The target was a ubiquitin-like domain-containing protein from sordariomyceta.

Target sequence: MSGSDENGSPGSAPSKPEEAQQTEHLNIKVTDNNNEVFFKIKRTTQLKKLMDAFCERQGKAPSSVRFLFDGSRVQATDSPDTLDMQDGDTLEVHQEQIGGSA

Starting antibody Fv, numbered sequentially along each chain: VH: EVQLVQSGAEVKKPGSSVKVSCKASGGNFSSYDTSWVRQAPGQGLEWMGVIGPGYGMFNYAQKFQGRVTITADESTSTAYMELSSLRSEDTAVYYCARRPYKRDGFDYWGQGTLVTVSS VL: NFMLTQPHSVSESPGKTVTISCTRSSGSITSRPVQWYQQRPGSAPTTVIYENSKRFSGVPDRFSGSIDSSSNSASLTISGLKTEDEADYYCQSYGGSNTQGVFGGGTKLTVL

Predicted structure:
Amino acid sequence: MSGSDENGSPGSAPSKPEEAQQTEHLNIKVTDNNNEVFFKIKRTTQLKKLMDAFCERQGKAPSSVRFLFDGSRVQATDSPDTLDMQDGDTLEVHQEQIGGSA
Amino acid sequence: EVQLVQSGAEVKKPGSSVKVSCKASGGNFSSYDTSWVRQAPGQGLEWMGVIGPGYGMFNYAQKFQGRVTITADESTSTAYMELSSLRSEDTAVYYCARRPYKRDGFDYWGQGTLVTVSS
Amino acid sequence: NFMLTQPHSVSESPGKTVTISCTRSSGSITSRPVQWYQQRPGSAPTTVIYENSKRFSGVPDRFSGSIDSSSNSASLTISGLKTEDEADYYCQSYGGSNTQGVFGGGTKLTVL
Repeated sequence: MSGSDENGSPGSAPSKPEEAQQTEHLNIKVTDNNNEVFFKIKRTTQLKKLMDAFCERQGKAPSSVRFLFDGSRVQATDSPDTLDMQDGDTLEVHQEQIGGSA
Repeated sequence: EVQLVQSGAEVKKPGSSVKVSCKASGGNFSSYDTSWVRQAPGQGLEWMGVIGPGYGMFNYAQKFQGRVTITADESTSTAYMELSSLRSEDTAVYYCARRPYKRDGFDYWGQGTLVTVSS
Repeated sequence: NFMLTQPHSVSESPGKTVTISCTRSSGSITSRPVQWYQQRPGSAPTTVIYENSKRFSGVPDRFSGSIDSSSNSASLTISGLKTEDEADYYCQSYGGSNTQGVFGGGTKLTVL
């Protein structure tokens, strides 16, 4: 039985069109103590994608750094929408504090 | 085999814009950053900027900030470089070059696109 | 940000060894890997060395790259020089993030 593996969700649920917001992109500046890098992403994109890409380009383990927006830690499931970010907003990258946990 | 094929030569007037394309074949387009590098006649290589279409990352050299726009279309595996407010000193061969995800160096280069700016 | 300085030209006889230098003006040469590209007249550049010392596929082992942190420089060394090695050679590296590329000014190699 050669089954197709694409059947994993219920029927279509396209009744909530968000095309205007899904096509809106933001330029987000990501900075550490030495450098600035820019990302253009949709407002609905999970910031995990951006954070992973930054860490990979820098040769950093994701667990070695944290990302802050307005002083608050960005979670993997956050998006520009959930954080109410605006075009040109900045994420700050900081080293994780290893000695602070017990 | 990996190939980067660029659009053909262009002749432009001062003050206009040019948009050069770079179509990639072979490999996963989203696994590579695409950079643009130009070379004026008799001169060296000059880095212009980069885009990482899989991650949305981009950056521009300061010299071109405000005049250059680098974009990509993942569905066609094509990167674009648009340079506005052209001047005679923008006459150059424009190259695209790609670098693998997680590496610093370019592995393949396009054939180059001559842009001539003259009245 | 920083500059990469190369000699304008070098020349050497076939069969000999030539070394092309690439000196970084600020920040450490070891902060990001250095690449070397070859460009023959009328052609697009091709990659010779990436990540300081790794040869690109198909590049002969007589090409080698190295780093000297005491002089803050990288070098491309070509041994057993052949007339086909006549080309322009460019070093290249990045700023602290690998999204701000910098090329050296280029070195014309003449094989006499």

All structures and changes in binding came from computation, not measurement.

The first design put arginine in place of VH Asn59 and leucine in place of VL Gly96. The asparagine had grazed target Glu36 and Phe38, and the glycine backbone had hydrogen-bonded to target Asn35. For this variant, predicted affinity fell relative to the parent, the best design so far. No reliable pose emerged to explain the drop.

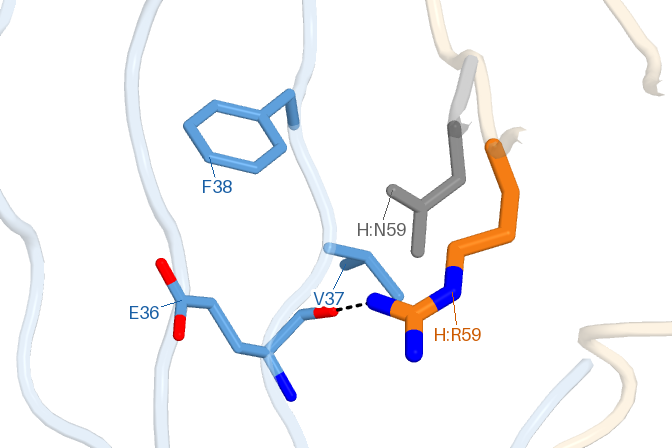
Arginine in place of VH Asn59 near target Glu36, Val37 and Phe38, with the old side chain gray, the new one orange and target residues blue. Only one of the repeated predictions is pictured each time, with dashes for its possible hydrogen bonds; the text follows the consensus of the predictions, so the two can differ.

Leucine in place of VH Met57 was paired with glycine in place of VH Lys102. The methionine had rested on target Val37 and Phe39, and the lysine had formed a salt bridge with target Glu56. The binder ended up with worse predicted binding. Its placement was uncertain, so neither substitution could be singled out.

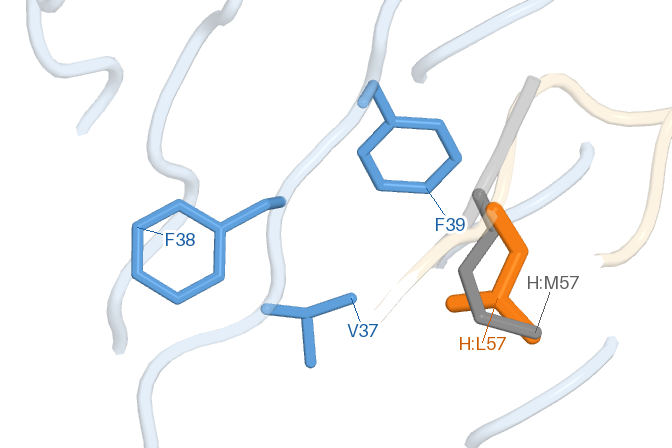
Leucine in place of VH Met57, overlaid on the parent's pose, with target Val37, Phe38 and Phe39.

Valine in place of VH Met57 came with glutamine in place of VL Arg32, which had lightly touched target Arg57 and Gln58. The model suggested lower affinity than before. It gave no dependable pose, though valine may have been too short to reach the target strand as methionine had.

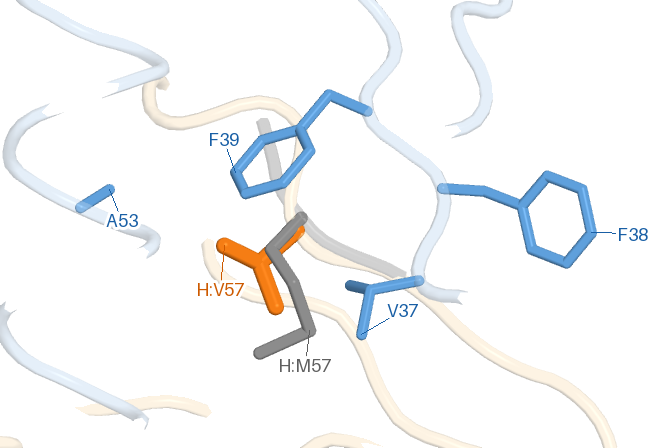
Valine in place of VH Met57, overlaid on the parent's pose, with target Val37, Phe39 and Ala53.

Next came isoleucine in place of VH Tyr55, a CDR-H2 residue that had leaned on Ala53 in the target helix. The prediction classed this substitution as strongly affinity-enhancing, and the design became the parent. Isoleucine contacted target Phe39, Lys49, Leu50 and Ala53. A compact, branched hydrocarbon probably fitted between strand and helix better than the broad phenol ring, outweighing the loss of the salt bridge from VH Lys102 to target Glu56.

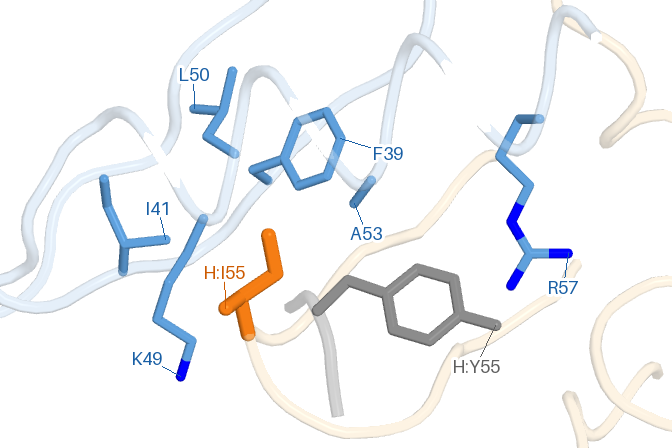
Isoleucine in place of VH Tyr55, with target Phe39, Lys49, Leu50 and Ala53.

Glycine in place of VH Lys102 was then tried alone. In this parent, the CDR-H3 lysine only brushed target Glu56. The substitution left the binder's predicted hold looser. Glycine made marginal contact with target Arg57, and such faint contacts explained little. Losing a positive charge near the glutamate, or making the loop more flexible, may have mattered.

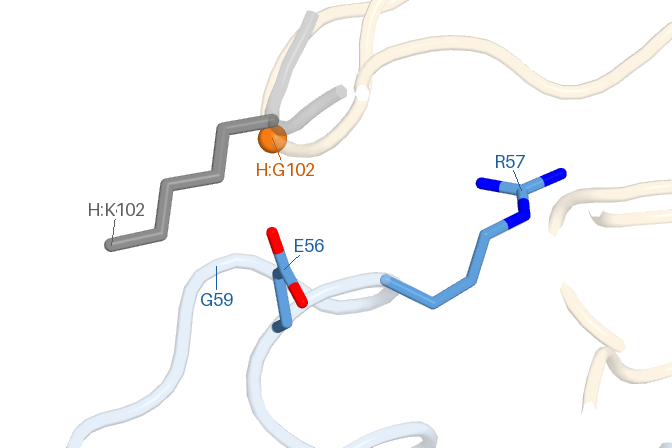
Glycine in place of VH Lys102, with the parent overlaid on the new pose beside target Glu56, Arg57 and Gly59.

Another design put tyrosine in place of VH Ile55 and leucine in place of VH Met57. The isoleucine had sat between the target's strand and helix, and the methionine against target Val37, Phe39 and Arg57. The modelled grip loosened greatly. No trustworthy pose resulted, but undoing the isoleucine substitution probably contributed.

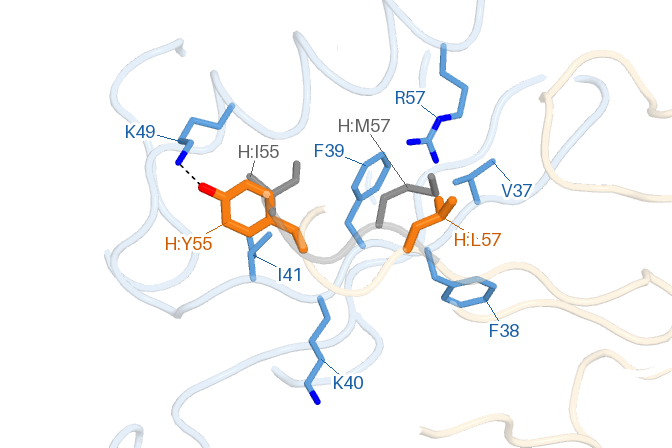
Tyrosine in place of VH Ile55 and leucine in place of VH Met57, with target Val37, Phe39, Lys49 and Arg57.

Glutamate in place of VH Ile55, which lay against target Phe39 and the helix, accompanied tyrosine in place of VL Gly96, which skimmed target Asn35 and Glu36. Predicted affinity fell sharply. In a shifted pose, the glutamate formed a salt bridge with target Lys49 and hydrogen bonds to target Thr45 and the Lys42 backbone, while the tyrosine met target Asp32 and Asn35. These polar contacts apparently could not replace the hydrophobic packing.

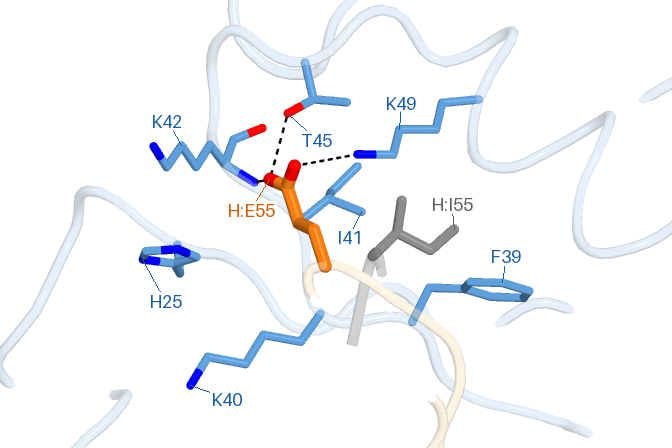
Glutamate in place of VH Ile55, with target Ile41, Lys42, Thr45 and Lys49.

Lysine went in place of VL Ser97, a CDR-L3 residue that had touched target Val37 and hydrogen-bonded to the target Glu36 backbone. The design ended up binding far worse in the prediction. The lysine made a backbone hydrogen bond to target Gln58 but lay near target Lys60, and VH Ile55 lost contact with target Leu50. Repulsion between the lysines was a plausible cause.

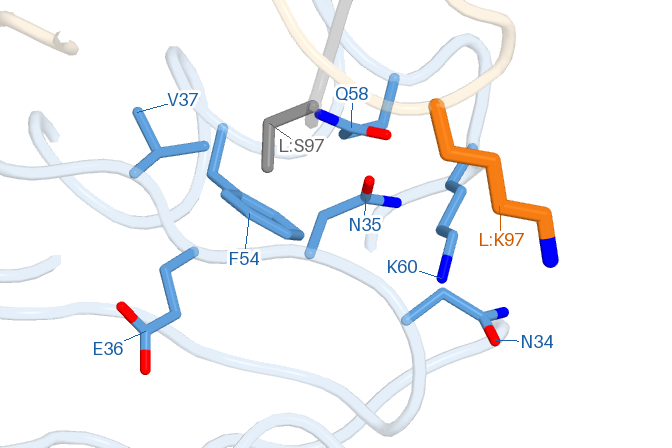
Lysine in place of VL Ser97, with target Glu36, Val37, Gln58 and Lys60.

Tyrosine in place of VH Phe58 was combined with alanine in place of VL Gly96. The phenylalanine had contacted target Asn27, Phe38 and Lys40, pairing backbones with Phe38; the glycine had scarcely reached target Asn35 and Glu36. The model suggested higher affinity, and both substitutions were carried forward. Tyrosine kept the backbone pairing and added a hydrogen bond to target Asn27, while alanine made only faint contacts. VH Asn59 settled against target Val37, and VH Lys102 regained its salt bridge. The new hydroxyl may have helped, although it was not tested alone.

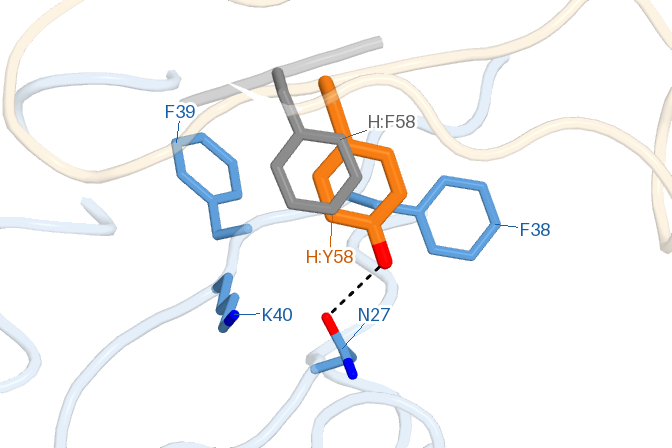
Tyrosine in place of VH Phe58, with target Asn27, Phe38, Phe39 and Lys40.

Tyrosine in place of VH Ile55 was next paired with glycine in place of VH Lys102. The isoleucine had contacted target Phe39, Ile41 and Lys49, and the lysine had bridged to target Glu56. The pair left the computed hold much looser. Tyrosine lay against only target Ala53, and glycine had no lasting contact. New contacts from VL Ser97 and Asn98 apparently could not offset the lost packing and charge pairing.

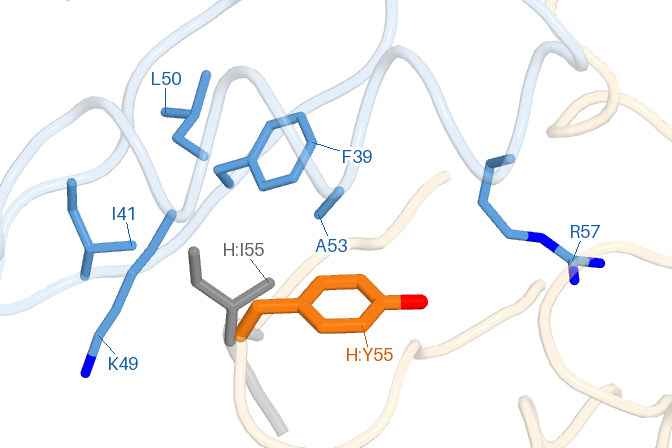
Tyrosine in place of VH Ile55, with target Phe39, Ile41, Lys49 and Ala53.

From the same parent, tyrosine in place of VH Ile55 came with glycine in place of VH Ser30, which had no stable target contact. The predicted grip loosened. The glycine also stayed clear of the target, while tyrosine contacted target Ile41, Thr45 and Lys49 and paired backbones with Lys40. It missed target Phe39, however, and VH Asn59 left target Val37; either loss could have contributed.

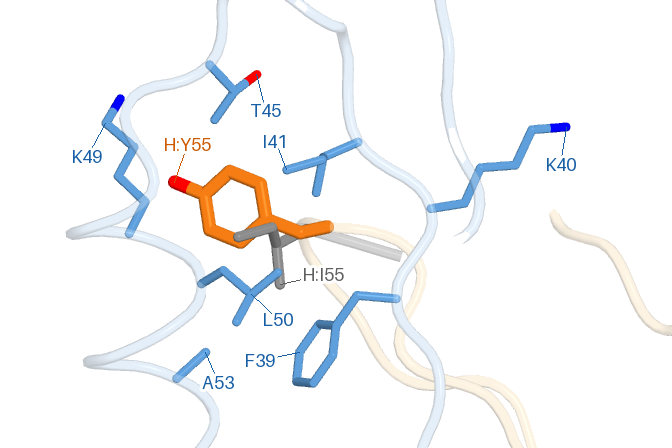
Tyrosine in place of VH Ile55, with target Phe39, Lys40, Ile41, Thr45 and Lys49.

Isoleucine in place of VH Thr34 accompanied glycine in place of VL Ala96. The threonine had made no persistent target contact, and the alanine had grazed target Asn35 and Gln58. Predicted affinity rose, and this design became the parent. The new isoleucine made no steady contact either, while the restored glycine's backbone hydrogen-bonded to target Asn35. VL Ser97 and Asn98 gained hydrogen bonds to target Gln58 and Arg57, respectively, though VL Thr99 left target Val37. Glycine may have let CDR-L3 settle, but an indirect effect of VH Ile34 remained possible.

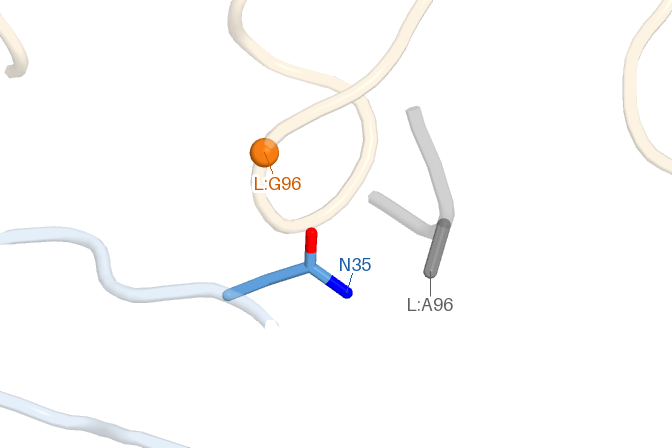
Glycine in place of VL Ala96, with the parent overlaid on the new pose beside target Asn35.

Alanine in place of VH Tyr58 was tried with tryptophan in place of VH Tyr101. The first tyrosine had engaged target Asn27 and Phe38, while the second only brushed target Glu56. The prediction classed the pair as strongly affinity-reducing. Without a reliable pose, loss of the ring against target Phe38 was only a candidate explanation.

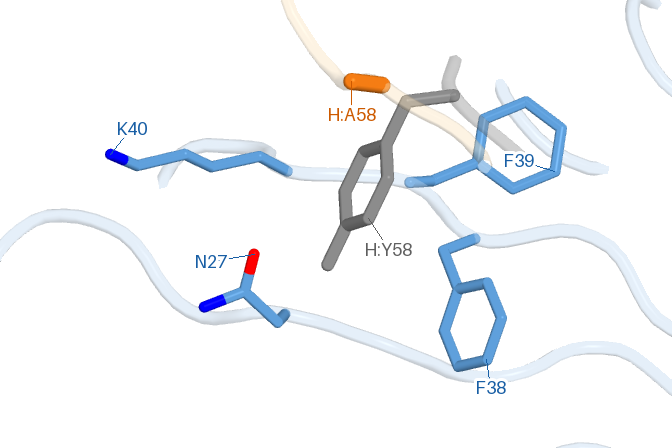
Alanine in place of VH Tyr58, overlaid on the parent's pose, with target Asn27 and Phe38.

Tyrosine in place of VH Gly56 came with valine in place of VL Asn98. The glycine had paired backbones with target Lys40, and the asparagine had lain against target Arg57, hydrogen-bonding to its backbone. The substitutions left the predicted hold tighter, and both were kept. Tyrosine retained the backbone bond and added packing against target Lys40, while valine contacted target Arg57 and paired with its backbone. VH Arg99 gained a salt bridge to target Glu56. An aromatic ring can cover lysine's hydrocarbon stem, which may have helped, but the two effects were not separated.

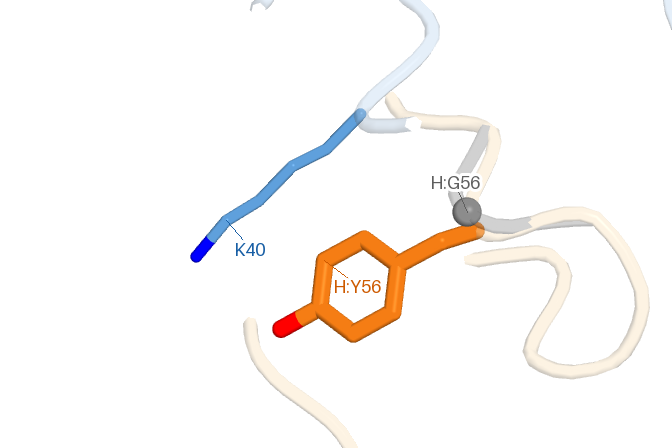
Tyrosine in place of VH Gly56, with target Lys40.

Tyrosine then went in place of both VH Ile55 and VL Gln100. The isoleucine had contacted target Phe39, Ile41, Lys49 and Ala53, and the glutamine had just reached target Asn35. The modelled grip loosened. VH Tyr55 retained only target Lys49, and VL Tyr100 found no steady partner, again suggesting lost hydrophobic packing.

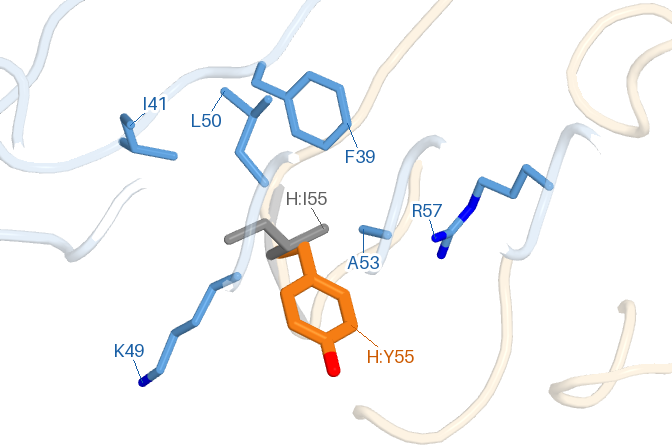
Tyrosine in place of VH Ile55, with target Phe39, Ile41, Lys49 and Ala53.

The best design overall carried VH Ile34, Ile55, Tyr56 and Tyr58 with VL Val98, and was predicted to bind far better than the start.

Its sequence: VH: EVQLVQSGAEVKKPGSSVKVSCKASGGNFSSYDISWVRQAPGQGLEWMGVIGPGIYMYNYAQKFQGRVTITADESTSTAYMELSSLRSEDTAVYYCARRPYKRDGFDYWGQGTLVTVSS VL: NFMLTQPHSVSESPGKTVTISCTRSSGSITSRPVQWYQQRPGSAPTTVIYENSKRFSGVPDRFSGSIDSSSNSASLTISGLKTEDEADYYCQSYGGSVTQGVFGGGTKLTVL

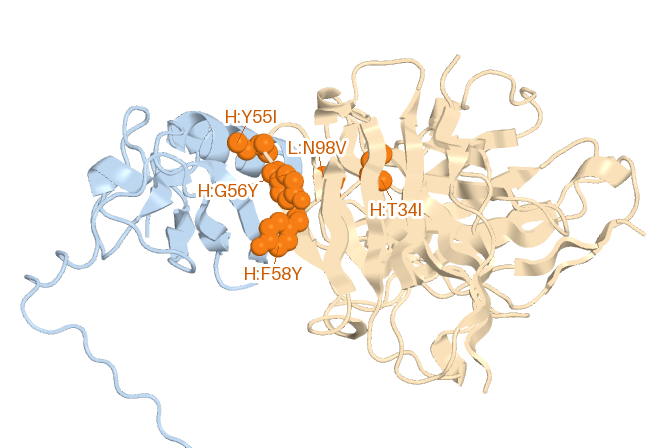
The whole final complex, with the target pale blue, the binder pale orange and side chains that differ from the start as orange spheres.

The predictions favored a CDR-H2 that paired backbones with target Phe38 and Lys40 and reached between strand and helix. The clearest preference was for compact, hydrophobic isoleucine at VH 55, against target Phe39. Paired substitutions gave less direct support for tyrosines at VH 56 and 58, beside target Lys40 and Asn27, and for methionine at VH 57, over target Val37 and Phe39.

At the target helix, the favored design set VH Asp33 against target Arg57, and VH Arg99 and Lys102 near target Glu56. Its CDR-L3 had small residues at VL 96 and 97 and valine at VL 98, against target Arg57. The predictions argued against glycine at VH 102, lysine at VL 97 near target Lys60, and tyrosine at VH 55. Glutamate at VH 55, leucine or valine at VH 57 and alanine at VH 58 also fared poorly, though each was tried only alongside another substitution.